# Nanobody mutations against a DUF7455 domain-containing protein

Target, a DUF7455 domain-containing protein from Actinomycetota: MSSQITMEQTPLNSLDRCDRCGAQAYVRAILVSGGQLLFCSHHAKSYAEGLKPVAAVIQDETQKLANQAAN

Starting nanobody, numbered sequentially along the chain: QVQLAESGGGLVQAGGSLRLSCAASGRTSGITAMGWFRQAPGKERDFVAGIRRTGGRTYYADSVKGRFTITRDNYKNTLYLQMDSLKPEDTAVYYCKGNLIDLDTFTDEDVWGQGTLVTVSS

The predicted pose of the binder on its target:
Amino acid sequence: MSSQITMEQTPLNSLDRCDRCGAQAYVRAILVSGGQLLFCSHHAKSYAEGLKPVAAVIQDETQKLANQAAN
Amino acid sequence: QVQLAESGGGLVQAGGSLRLSCAASGRTSGITAMGWFRQAPGKERDFVAGIRRTGGRTYYADSVKGRFTITRDNYKNTLYLQMDSLKPEDTAVYYCKGNLIDLDTFTDEDVWGQGTLVTVSS
């Protein structure tokens, strides 16, 4: 059905912000209900167990943090 | 228990402009995104524009890019849609939508306004 607010599964960037704290998001969770949540790495870990039963897709880009830390 | 109330619809000539408003009231802290949809007679409800609460990233249907602008006033909890260069095919009932996701339970709920009619005459 086309009634969803736009879901985007493109790469995450600095415009994408954690829904809990506002820091840059590195994880996108698409819920089985159709909703989208964005998380920074910290809150992605905090919510990981609760998300398992309700997430249809987890797009995890936290590898970008490891690449940035190598700089 | 969130209520959405649209306003600003009306009759306008092609090429004209309108600004729609959507006031959100109640327990709005769970809103993760808000957006505008429209439904022309005999058609399904189509996405127009959306904005995420945190960070304010915006999204537009291709048919309205460059003509419509979605904004949000965080202080007033009000969503706006500035519609410029209006065309007769923009004629529709415009609905405000909020997506509410509780970060404690991950319950996912959609809330809709009652709609505001926009008529664009040629």
């Amino acid at each position: 059905m086309s009634s969803q607010i736009t879901m985007e599964q493109t790469p995450l960037n600095s415009l994408d912000r954690c829904d809990r704290c506002g820091a840059q998001a590195y994880v996108r969770a698409i819920l089985v209900s159709g909703g989208q949540l964005l998380f920074c790495s910290h809150h992605a870990k905090s919510y990981a167990e609760g998300l398992k039963p309700v997430a249809a897709v987890i797009q995890d880009e936290t590898q970008k943090l490891a690449n940035q830390a190598a700089n | 228990q969130v209520q959405l109330a649209e306003s600003g619809g009306g009759l306008v000539q092609a090429g004209g402009s309108l600004r729609l408003s959507c006031a959100a009231s109640g327990r709005t802290s769970g809103i993760t995104a808000m957006g505008w949809f429209r439904q022309a007679p005999g058609k399904e409800r189509d996405f127009v524009a959306g904005i995420r609460r945190t960070g304010g990233r915006t999204y537009y249907a291709d048919s309205v890019k460059g003509r419509f602008t979605i904004t949000r006033d965080n202080y007033k909890n009000t969503l706006y849609l500035q519609m410029d260069s209006l065309k007769p095919e923009d004629t529709a009932v415009y609905y405000c939508k909020g997506n509410l996701i509780d970060l404690d339970t991950f319950t996912d709920e959609d809330v809709w306004g009652q709609g505001t009619l926009v008529t664009v005459s040629s």

All structures and binding effects here are model predictions, and experiments might show something different.

Round 1. With the starting nanobody as the template, N99Q/L103F is predicted to impair binding. In CDR3, Q99 gains a hydrogen bond to the backbone of target Q36, while F103 trades target L37 for D19. Nearby, binder I101 loses target L31 and G35. The bulkier ring may disturb this hydrophobic patch, but either mutation could be responsible.

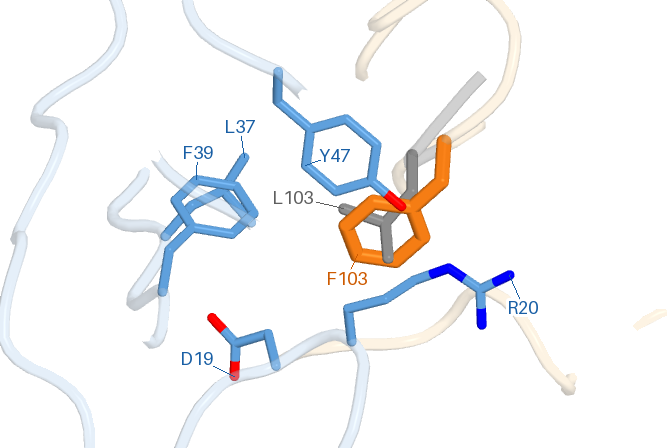
L103F beside target D19, R20, L37, F39 and Y47, with the old side chain gray, the new one orange and target residues blue. Dashes in these pictures mark polar contacts in a single prediction; the description keeps to bonds found in a majority of the models.

Round 2. Computed binding goes down with R57S. This CDR2 arginine lies against target D16 and forms a salt bridge with it. Serine, short and neutral, hardly reaches the carboxylate, so the missing charge pair is the likely cost.

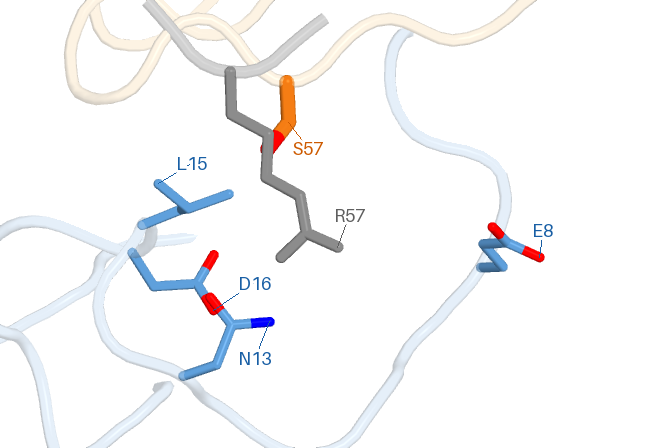
R57S with target E8, N13, L15 and D16.

Round 3. M34L, in CDR1, leaves computed binding about the same. Both side chains only graze target I5, and a new contact between binder N99 and that isoleucine brings no evident benefit. The template keeps M34.

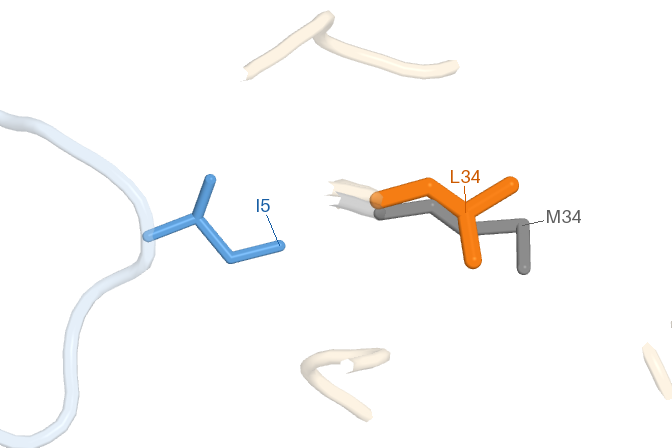
M34L next to target I5.

Round 4. The modelled interface holds steady with D108N. The CDR3 aspartate hydrogen-bonds to target S33 and the backbone of G35; asparagine keeps the first bond and exchanges the second for one to the S33 backbone. The charge therefore seems dispensable, though D108 stays.

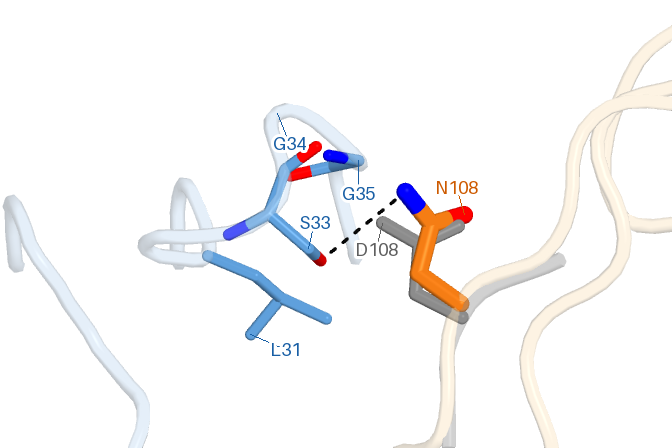
D108N with target L31, S33, G34 and G35.

Round 5. T54R/R57Q makes little difference to computed binding and is not kept. Binder position 54, in CDR2, leaves target R17 to contact D19 and C21 and hydrogen-bond to the backbone of D19 and R20. Q57 gives up the salt bridge to target D16 and rests on L15. A gain at one position plausibly cancels a loss at the other.

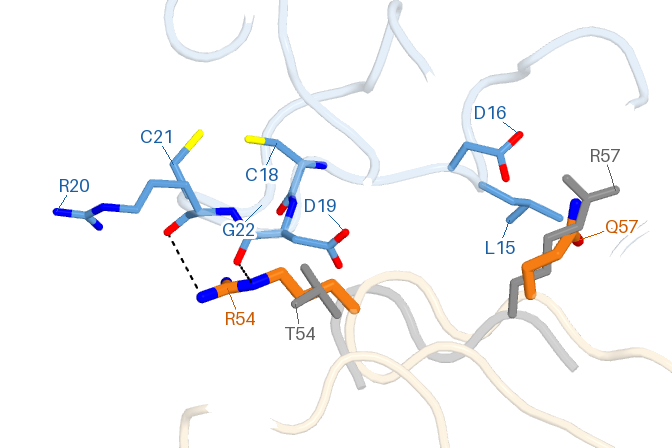
T54R/R57Q among target L15, D16, D19, R20 and C21.

Round 6. N99D is predicted to be roughly neutral. Asparagine skims target I5, G35 and Q36, whereas aspartate settles against I5, and binder L103 loses target Y47. The new charge finds no partner on the target, and the template is unchanged.

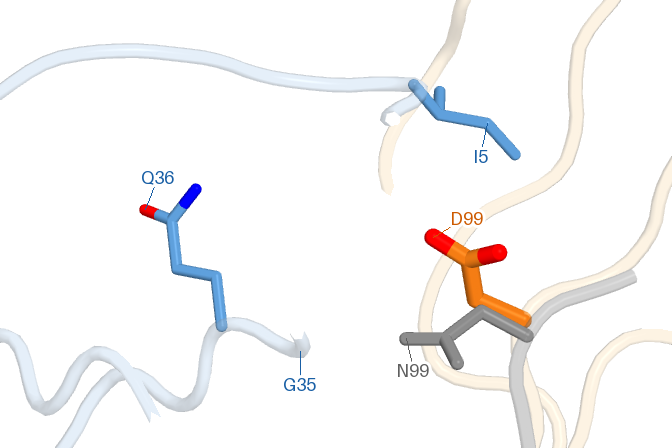
N99D near target I5, G35 and Q36.

Round 7. With T32L/R57Y, the modelled interface deteriorates sharply. L32 in CDR1 puts a nonpolar side chain against target D19, and Y57 only brushes target N13 and D16, with no salt bridge. A new hydrogen bond from binder T54 to the backbone of target R17 does not compensate. Both mutations seem poorly matched to these aspartates, but their effects cannot be separated.

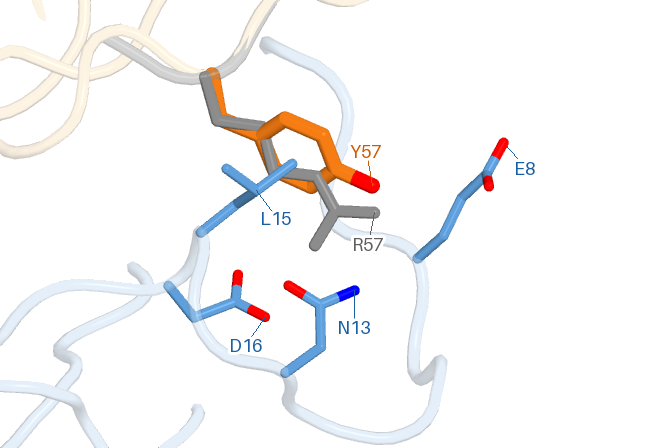
R57Y with target E8, N13, L15 and D16.

Round 8. T54Y is predicted to improve binding and enters the template. Tyrosine keeps threonine's contact with target R17 and extends over D19 and G22. Binder T32 now meets target D19 as well, and binder R57 gains a hydrogen bond to target N13. Fuller coverage of this target loop probably explains the gain.

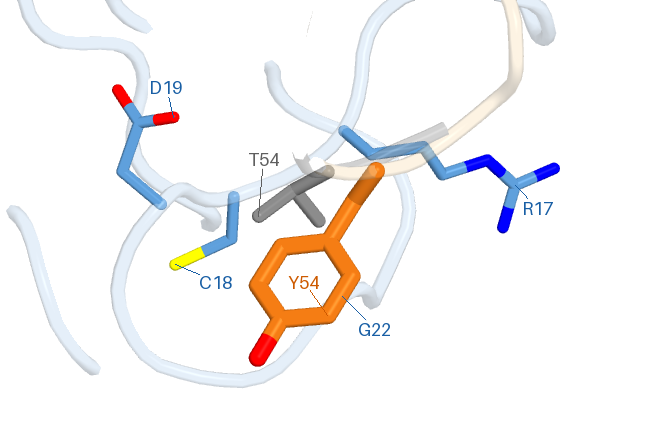
T54Y beside target R17, C18, D19 and G22.

Round 9. G50A/R57Q sends computed binding far down. Q57 loses the salt bridge to target D16 and the hydrogen bond to N13. In CDR2, A50 lacks even glycine's faint contact with target I5, while binder A33 loses I5 and framework F37 loses target S3 and I5. The added methyl may dislodge the target's N-terminal segment, compounding the loss of arginine, though G50A is not tested alone.

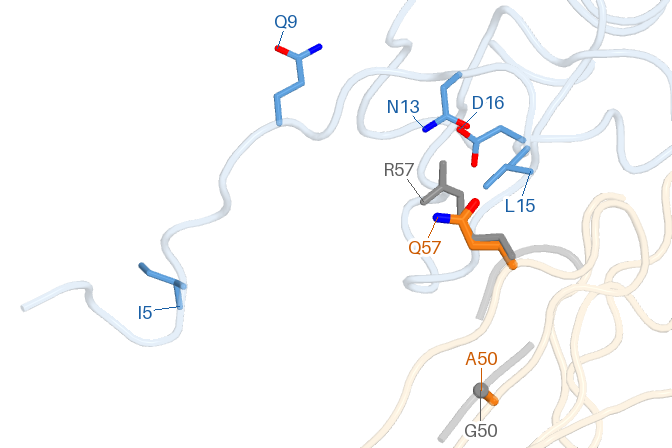
G50A/R57Q with target I5, N13, L15 and D16.

Round 10. F106L, in CDR3, is predicted to impair binding. Leucine still touches target Y47, G50, L51 and V54 but misses L37, which phenylalanine reaches. Binder L103 also loses target F39, and binder R52 its hydrogen bond to the backbone of target Q36. The larger ring appears better able to span the surface between the target's helix and strand.

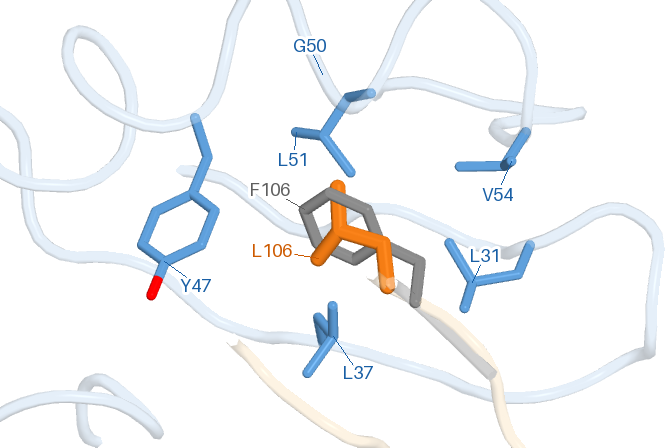
F106L among target L37, Y47, G50, L51 and V54.

Round 11. Computed binding barely moves with K97M. The CDR3 lysine hydrogen-bonds to target S3 and lies against I5, while methionine retains only a glancing contact with I5. Binder F37, R52 and Y59 shed contacts too, so the contacts do not explain the tolerance. K97 stays.

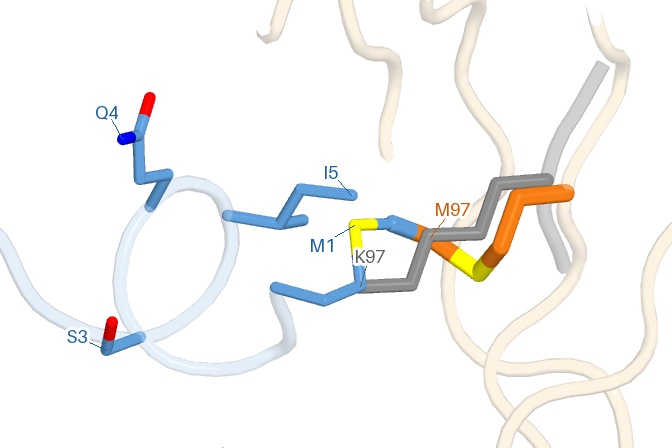
K97M near target M1, S3, Q4 and I5.

Round 12. The modelled interface improves with A33V/Y54R, which becomes the template. V33 in CDR1 contacts target I5, as alanine does. R54 gives up target R17 and G22 but reaches C21 and hydrogen-bonds to the backbone of D19. The gain survives some losses, including binder R52's bond to target Q36. A long, positive donor should suit the surroundings of D19, although valine may contribute too.

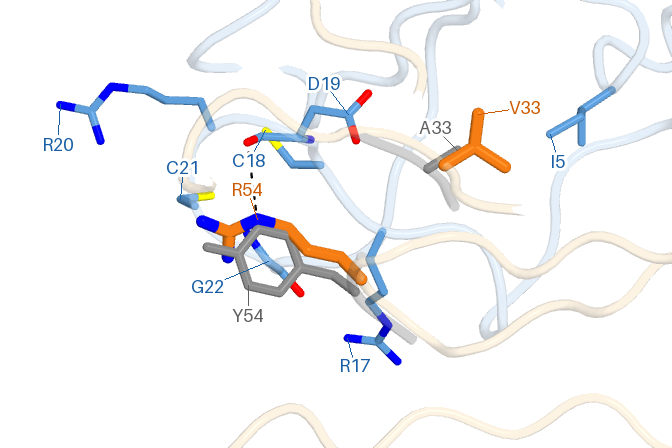
A33V/Y54R with target I5, R17, D19, C21 and G22.

Round 13. V33M/D110V is predicted to impair binding severely. M33 loses target I5, and V110 in CDR3 loses aspartate's marginal contact with target M1 and S3. Binder R57 gains contact with target D16 but drops its bond to N13 and sits near the like charge of target R28. Either mutation might shift the binder's loops; the small direct losses hardly explain so large a fall.

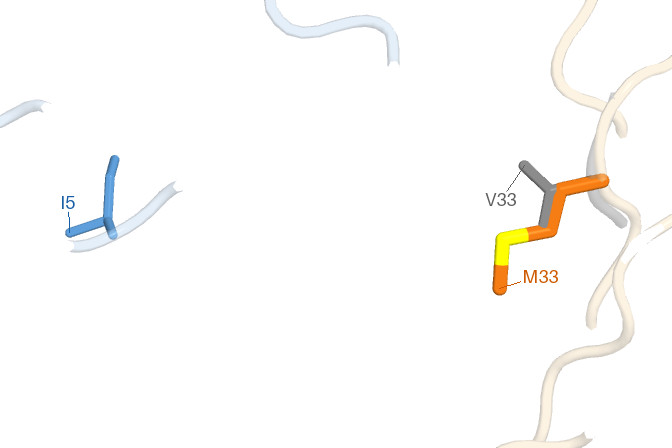
V33M next to target I5.

Round 14. Computed binding goes up with T32R, and the template takes it on. Threonine is only just within reach of target D19, Q36 and L37. Arginine lies against D19 and L37 and hydrogen-bonds to the D19 backbone. With no contacts changing elsewhere, its reach and hydrogen bonding are the likely reasons.

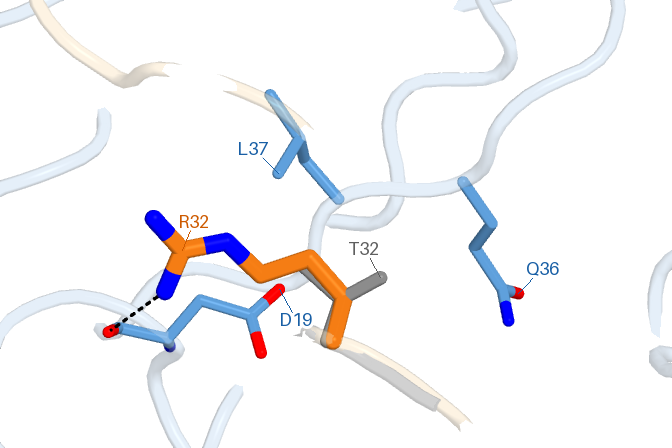
T32R beside target D19, Q36 and L37.

Round 15. R32I/I101F makes the modelled interface deteriorate markedly. I32 still touches target D19 and L37, but its side chain cannot hydrogen-bond. In CDR3, F101 keeps target L31 and L37 and loses G35, while binder L103 and F106 both lose target L37, and F106 also loses V54. The new ring may crowd its neighbours, adding to the cost of the lost bond.

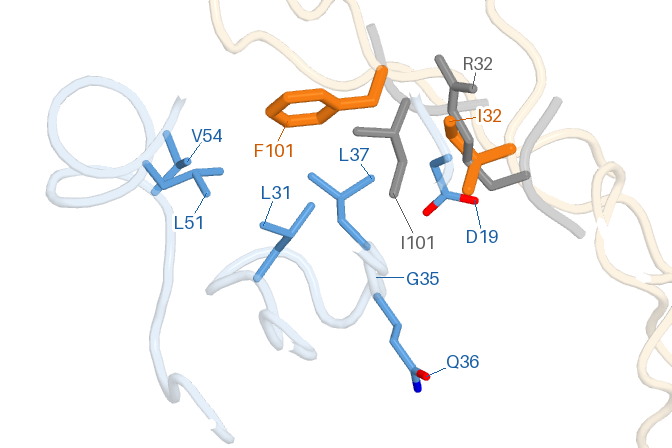
R32I/I101F with target D19, L31, G35, L37 and V54.

Round 16. V33K leaves computed binding essentially unchanged and is not kept. Unlike valine, which rests on target I5, lysine makes no lasting contact with the target. That contact thus seems dispensable, and its loss alone is unlikely to explain round 13.

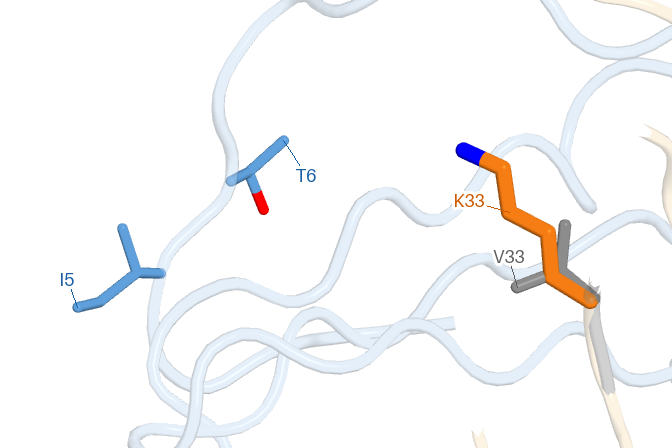
V33K near target I5 and T6.

The best design is the template from round 14, T32R/A33V/T54R relative to the start. Its predicted binding is far better than the starting nanobody's, and its interface is modelled with confidence.

Final sequence: QVQLAESGGGLVQAGGSLRLSCAASGRTSGIRVMGWFRQAPGKERDFVAGIRRRGGRTYYADSVKGRFTITRDNYKNTLYLQMDSLKPEDTAVYYCKGNLIDLDTFTDEDVWGQGTLVTVSS

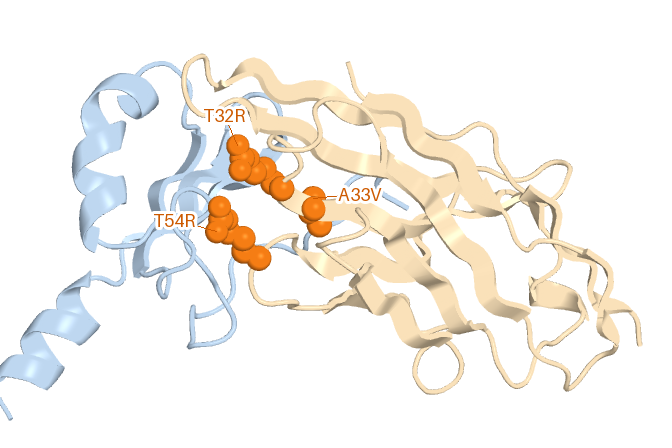
The final complex, with the target pale blue, the binder pale orange and the side chains of T32R/A33V/T54R as orange spheres.

The predictions favor long, positively charged hydrogen-bond donors along the target loop carrying D16 and D19. Binder R57 and R52, respectively, form salt bridges with these aspartates, while R32 and R54 bond to the D19 backbone. Every design lacking R57 loses computed binding, except the one that gains R54 at the same time.

On the target's hydrophobic surface around L31, L37, F39, Y47 and L51, the predictions favor aliphatic side chains at binder 101 and 103 and phenylalanine at 106. Shrinking F106 is best avoided. So are rings at 101 or 103, G50A and V33M/D110V, although that evidence comes only from paired mutations.

Framework F37 and F47 rest on target I5 but are untested. Binder positions 33, 34, 97, 99 and 108 each tolerate a single mutation with little predicted effect, and at 108 a neutral hydrogen-bonding side chain serves about as well as an acidic one.